A helical minibinder against a DUF7487 domain

A tryptophan on a strand was the most distinctive residue of the site on this target, a DUF7487 domain-containing protein from a viral metagenome. The site also took in neighboring loops and helices, and the binder was a 66-residue design with two helices. All structures and outcomes here were computed, and none was verified by experiment.

Target: MIQNKDEIQKKCKITSLQNWGVEHPSQNPEVMDKCSKNAYKLKDFTLPSGNIIKIQGYENYALDEILQDGILEEDIINGCKNVPEIWYEDENKKKHRHYVDIFIPSQNRCIEVKSTWTAEKKKDCIFLKQQACKALGYNYEIWVYNANGKKVECHT

Starting binder: SLPALRRAMRPARRRLQRLQEELRAARGGSPAERRELRAEFRKVVREYYRYVRELSREQERELRRQ

Computed backbone of the complex, before any changes:
């Protein structure tokens, strides 16, 4: 057991939603499991207040850019149990659930973050997701970063 | 319906936009004022999120009808 596990957990006491309704997020174990299937790949991101959230992949680049654009951290929602759940159909008419990476409620705005590699590998899927979100009335942007942290594509 | 839900969400979204602007304007202001604005912002976000969940449920229902 890691010697300071309890102390580490105390230091990481804040999530992106910070108890979105003091009411529990979904208590459905199946939803939690699906959202957390890559939980071991999560990393810390420190917000301007010092609050720490869990992110994946190139989301750090996107969050840096969003914060530099003047979006307040209170207006940034992440984490699959906290973001909008979207339904879409794939090319075979099968129905799937999608959880956006970042949601900004004041702008009704979803931002999906991809590397150049994942954008190419999932090209058809990402646009189907975008169309489903737009059908609900969300703004939905796909931000693609290279390994050096440069945004090389932006689909709106 | 989806159009009705989207209409119902607009007032809460406009409140969030105003509160964000007030928070920016209060950056050099008193800590108490900023704390109060943050609390109100979170309250309105919770209200907005109820509609977000309803949109998801309505979309699921519409896909099942197809």

Each candidate was compared with the baseline, the best design up to that point. Substitutions were always in the binder, and the contact partners named belonged to the target.

(1) The candidate combined R6F, F41V and Q66M. Arg6 had hydrogen-bonded to the target's Ala135 backbone and touched Leu136, Phe41 had rested on Glu74 and Asp75, and Gln66 had grazed Glu89. Together the substitutions seemed highly unfavorable to predicted binding. No reliable pose emerged, perhaps because phenylalanine could not donate arginine's hydrogen bond and valine lacked the ring's reach.

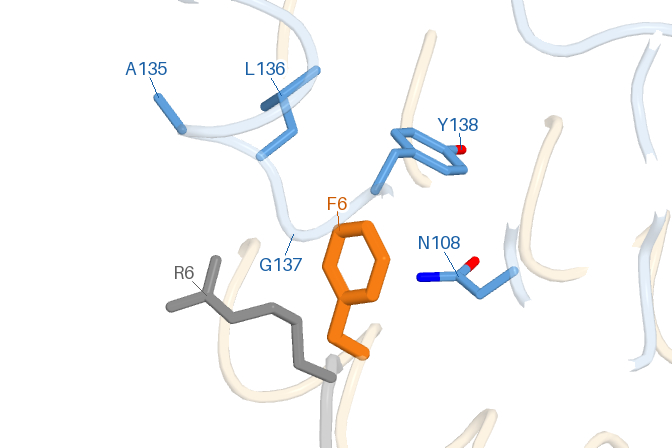
R6F near target Ala135 and Leu136, with the old side chain gray, the new one orange and target residues blue. These views use one predicted model apiece and draw its polar contacts as dashes; a bond that most other predictions lack is treated as absent in the text.

(2) R24V replaced an arginine that had hydrogen-bonded to the target's Gly70 backbone. In this variant, modelled binding was much stronger, and it became the baseline. Val24 settled against Leu72, and that nonpolar pairing may have suited the loop better than a long, charged chain did. Elsewhere, binder Arg6 and Tyr49 lost their bonds to the Ala135 and Val83 backbones.

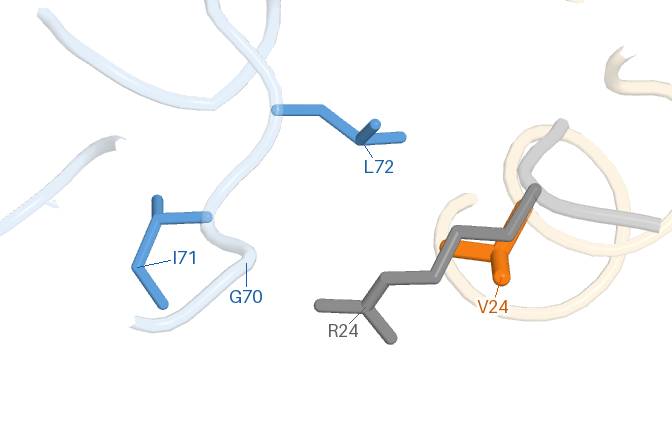
R24V beside target Gly70, Ile71 and Leu72.

(3) L2P, R38F, F41V and L63D came together. Leu2 had touched target Leu136, Arg38 had formed a salt bridge with Glu74, Phe41 lay alongside, and Leu63 had covered Trp87, Tyr88 and Lys95. The variant was predicted to lose much affinity and could not be placed with confidence. Removing a salt bridge and bringing a carboxylate against tryptophan were both plausible costs.

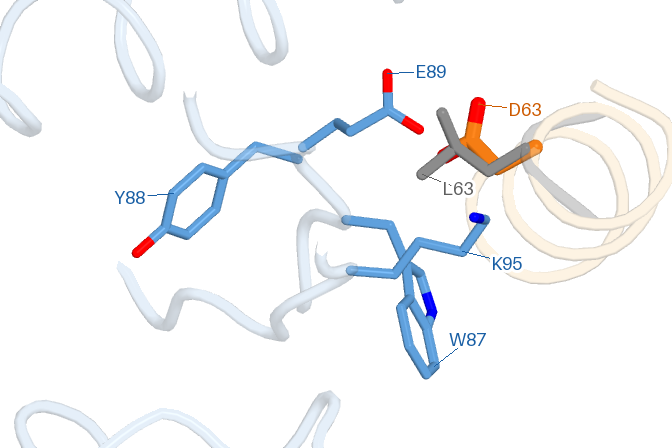
L63D overlaid on the baseline pose, near target Trp87, Tyr88 and Lys95.

(4) R27L, R38L, F41W and L63Y altered an arginine that skimmed target Gly70 and Leu72, the two residues on Glu74, and the leucine on Trp87. The computed effect on binding was strongly unfavorable. No dependable complex formed; the larger rings may have crowded the interface, though the salt bridge was also removed.

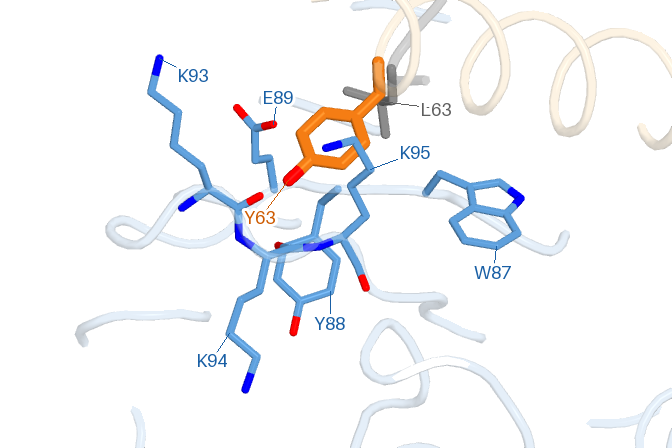
L63Y overlaid on the baseline pose, near target Trp87, Glu89 and Lys95.

(5) The candidate carried R13Q, Y49M and E60R. Arg13 had touched target Asn108, Tyr49 had contacted Phe103 and bonded to the Asn82 backbone, and Glu60 had lain on Trp87. Modelled with the target, it was seemingly a stronger binder and became the baseline. Gln13 made only glancing contacts, Met49 stayed on Phe103, and Arg60 kept Trp87 while pairing with Glu85. Binder Arg42 also paired with Glu74, although Val24 left Leu72. A better charge match to this acidic surface may have helped, but no substitution was isolated.

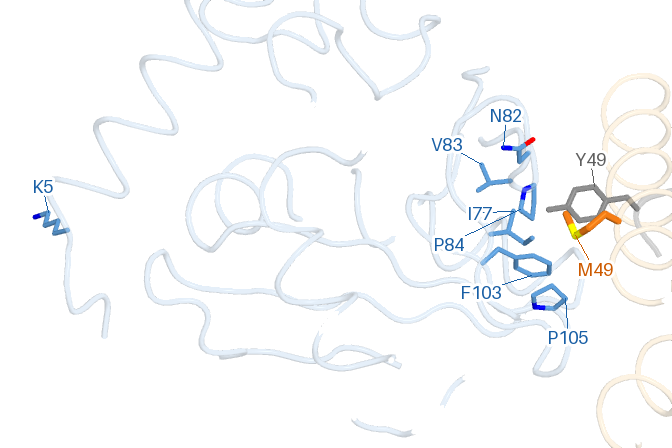
Y49M near target Ile77, Asn82 and Phe103.

(6) R65Q changed a residue near the end of the second helix that had no lasting target contact. The complex was likely about as tight as before, and the baseline stood. Gln65 also stayed clear of the target, which probably explained the indifference.

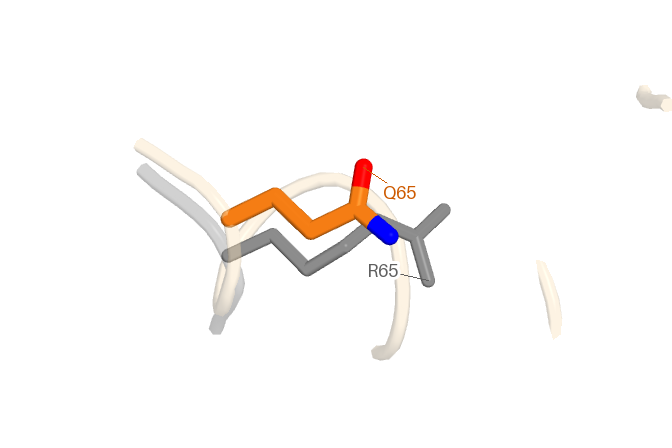
R65Q, with no target residue near enough to show.

(7) Q20P, L55W and Q59G were combined. Gln20 had touched target Leu72, Leu55 had touched Tyr138, and Gln59 had lain against Trp87 and Leu136 while bonding to the Trp87 backbone. The set appeared very unfavorable to predicted binding. The pose was uncertain; proline and glycine could each have weakened a helix, and glycine had no side chain for the hydrogen bond.

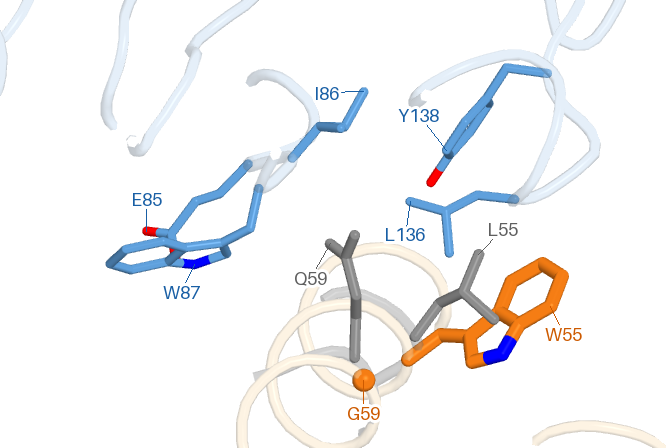
L55W and Q59G overlaid on the baseline pose, near target Trp87, Leu136 and Tyr138.

(8) Q20I, L55I and Q59N changed the same positions, facing target Leu72, Tyr138 and Trp87, while R64E changed one without a stable contact. Modelled binding was stronger in this variant, which became the baseline. Ile20 lay against Leu72 and Asp75, Ile55 met Leu136, the shorter Asn59 retained the Trp87 backbone bond, and Glu64 brushed Lys95. Binder Met49, Val52 and Leu63 gained Ile77, Tyr138 and Tyr88, respectively. Improved nonpolar packing apparently outweighed the loss of the Arg42 and Arg60 salt bridges, though the credit could not be divided.

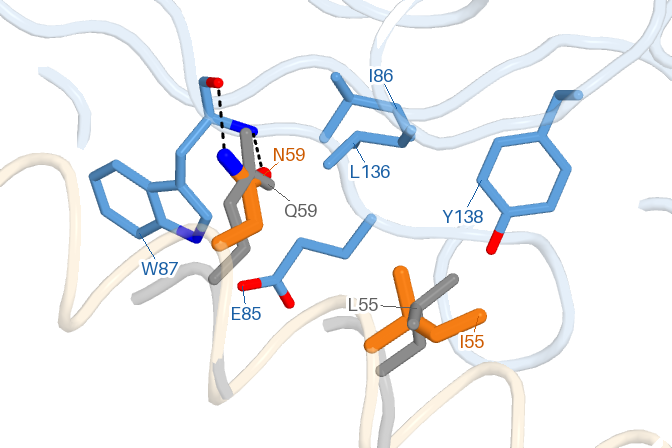
Q59N and L55I near target Trp87, Leu136 and Tyr138.

(9) The candidate joined R6L, F41N and S56V. Arg6 by now bonded to target Asn108 and the Leu136 backbone, Phe41 still covered Glu74 and Asp75, and Ser56 bonded to the Glu85 backbone. A large loss of affinity was predicted, with no trustworthy pose. Neither leucine nor valine offered a side-chain hydrogen bond, and asparagine supplied less packing surface, any of which might have mattered.

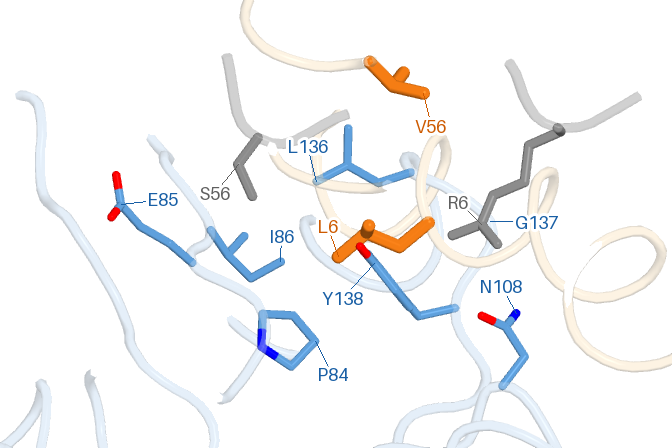
R6L and S56V overlaid on the baseline pose, near target Glu85, Asn108 and Leu136.

(10) R27Q, V45T, N59I and L63F affected a marginal contact with target Leu72, packing on Pro105, and two residues on Trp87. Their computed effect was markedly unfavorable. The model found no convincing arrangement, possibly because isoleucine could not replace the amide's bond to the Trp87 backbone.

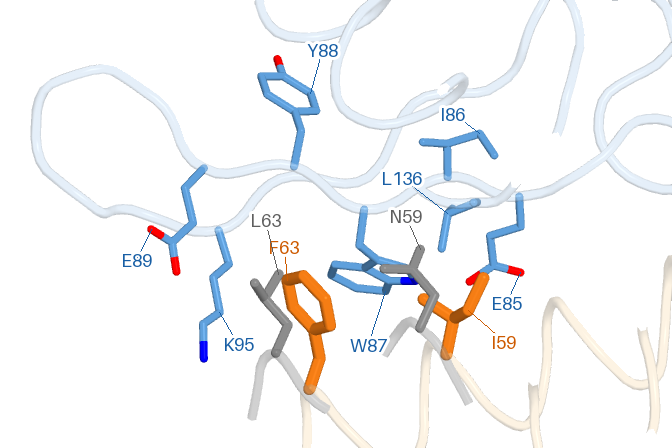
L63F and N59I near target Trp87, Tyr88 and Leu136.

(11) Y48H, I55K, R60E and L63M were made together. Tyr48 had lain on target Phe103 and Pro105 and bonded to Asn108, Ile55 had touched Leu136, and Arg60 and Leu63 had touched Trp87. In the model this was seemingly a far weaker binder, without a settled pose. A smaller ring at 48, or a charge against Leu136, may have disrupted the nonpolar contacts.

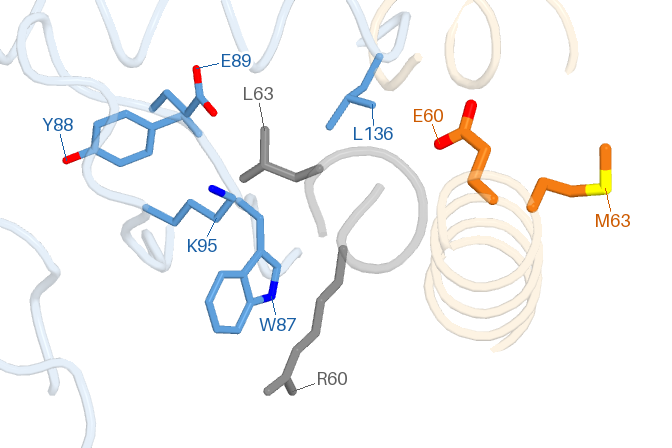
L63M and R60E overlaid on the baseline pose, near target Trp87, Glu89 and Lys95.

(12) L2M, R6Q, Y48P and N59Q changed two residues beside target Leu136, the tyrosine on Phe103, and the amide bonded to Trp87. The predicted complex was much looser and its geometry unresolved. Proline was a natural suspect, since it removed the ring and probably distorted the second helix.

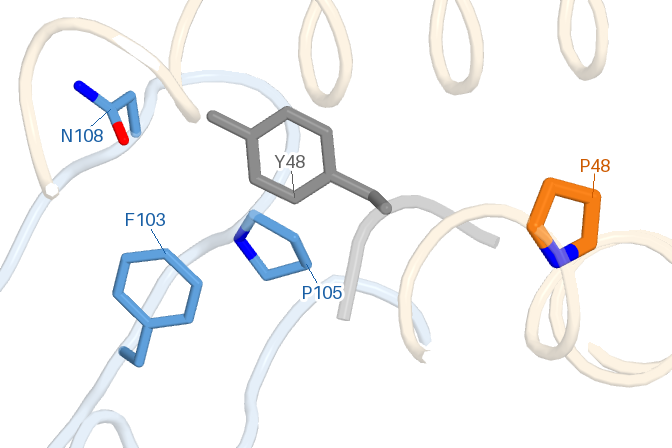
Y48P overlaid on the baseline pose, near target Phe103, Pro105 and Asn108.

(13) R6I, L23A, S56F and L63T replaced residues contacting target Asn108, Leu72, Glu85 and Trp87, respectively. They seemed severely unfavorable to computed binding. No credible pose remained; hydrogen-bonding groups had gone from 6 and 56, and nonpolar bulk from 23 and 63, so the cause may have been cumulative.

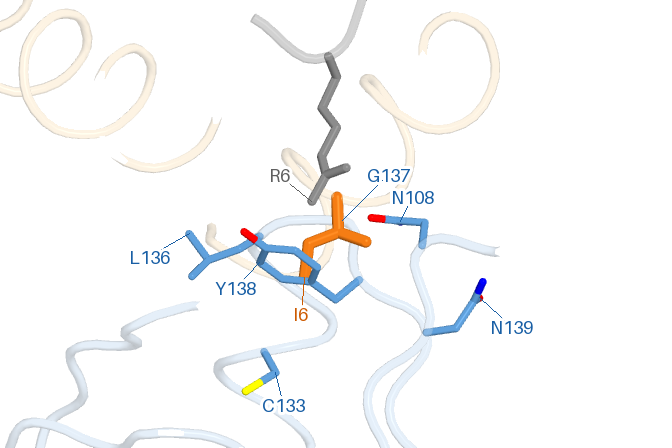
R6I overlaid on the baseline pose, near target Asn108, Leu136 and Tyr138.

(14) S56K alone replaced the serine bonded to the target's Glu85 backbone. Modelled binding was about as strong as in the baseline, which was kept. Lys56 touched Glu85 without that bond, suggesting it was dispensable. Binder Arg42 regained its Glu74 salt bridge while Ile20 and Val45 lost their packing, changes that may have cancelled.

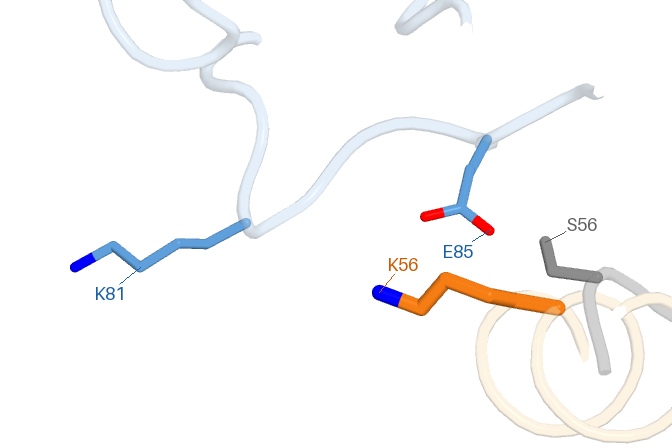
S56K near target Lys81 and Glu85.

(15) R6Q, R27A and S56G shortened residues that had bonded to target Asn108 and Leu136, grazed Leu72, and bonded to Glu85. The variant was expected to lose much affinity. The binder shifted: Gln6 and Gly56 held no lasting contacts, Ala27 brushed Thr15, Asn19 and Trp20, and Leu2 and Ile20 left their partners. Losing Arg6 may have freed the first helix.

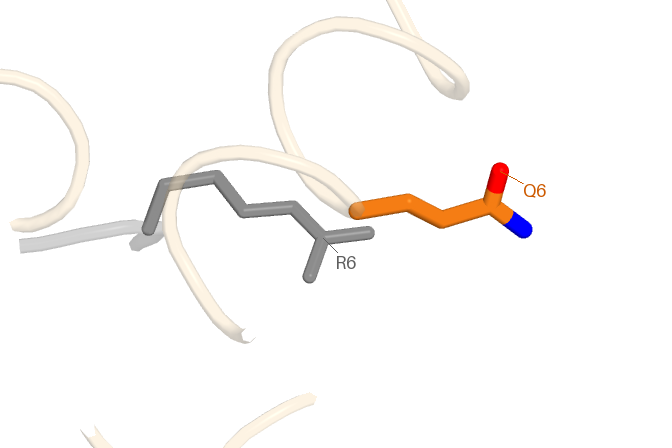
R6Q, with the earlier binder laid onto the variant's pose and no target residue near enough to show.

(16) R60Q replaced an arginine lying on target Trp87. Its computed effect was essentially null, and the baseline was retained. Gln60 kept that contact and also reached target Trp20, suggesting that packing here did not require a positive charge.

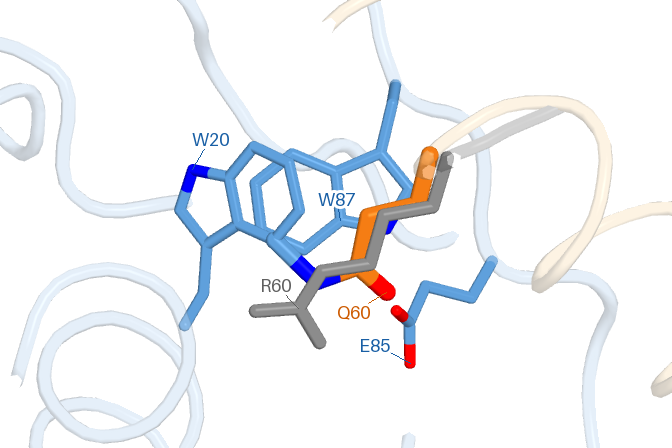
R60Q near target Trp20, Glu85 and Trp87.

(17) R6P, N59Q and L63A changed the arginine bonded to target Asn108 and Leu136, and two residues on Trp87. Modelled with the target, the candidate appeared far weaker and had no reliable pose. Glutamine had served at 59 in earlier baselines, so proline in the first helix and the truncation at 63 were likelier causes.

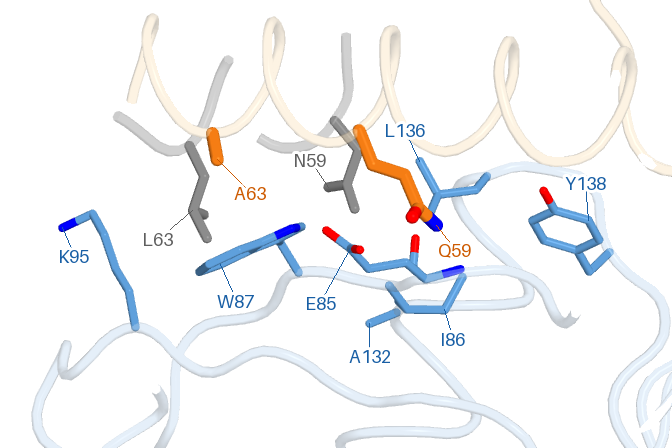
N59Q and L63A overlaid on the baseline pose, near target Trp87, Lys95 and Leu136.

Candidate 8 was the best design, carrying R13Q, Q20I, R24V, Y49M, L55I, Q59N, E60R and R64E. Its interface was modelled with confidence, and its predicted binding was far better than that of the start.

Final binder: SLPALRRAMRPAQRRLQRLIEELVAARGGSPAERRELRAEFRKVVREYMRYVREISRENRRELERQ

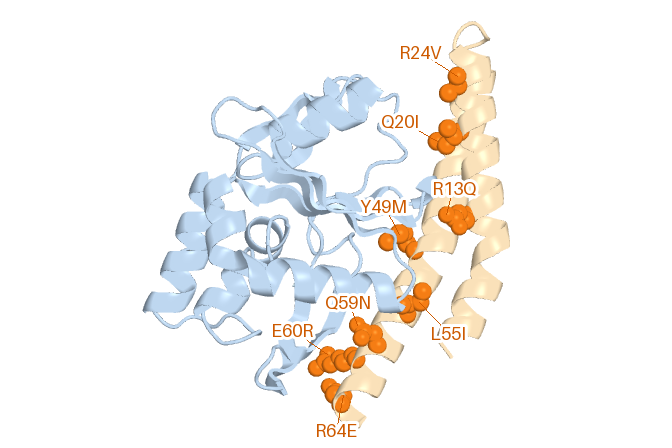
The final complex, with the target pale blue, the binder pale orange and the substituted side chains as orange spheres.

The predictions favored nonpolar packing along both helices, supported by hydrogen bonds to the target's backbone. Binder Ile20 and Leu23 covered target Leu72, and valine was preferred to arginine at nearby position 24, the only gain traced to a single substitution. Binder Leu16, Val45, Tyr48, Met49 and Val52 covered the patch around target Phe103 and Pro105, while Leu2 and Ile55 met Leu136. Target Trp87 was best served by a small amide at 59 for its backbone and leucine at 63 for packing. Binder Gln13 and Gln17 bonded to the target's Ser106 backbone.

The predictions also favored keeping binder Arg6 by target Asn108 and Leu136, Arg38 and Phe41 by Glu74, and Tyr48 by Phe103. Every candidate altering these or Leu63 fared far worse, although always with other substitutions present. The same caveat applied to avoiding proline and glycine in the helices. Lysine at 56 and glutamine at 60 or 65 were tolerated, and additional salt bridges did not consistently improve predicted binding.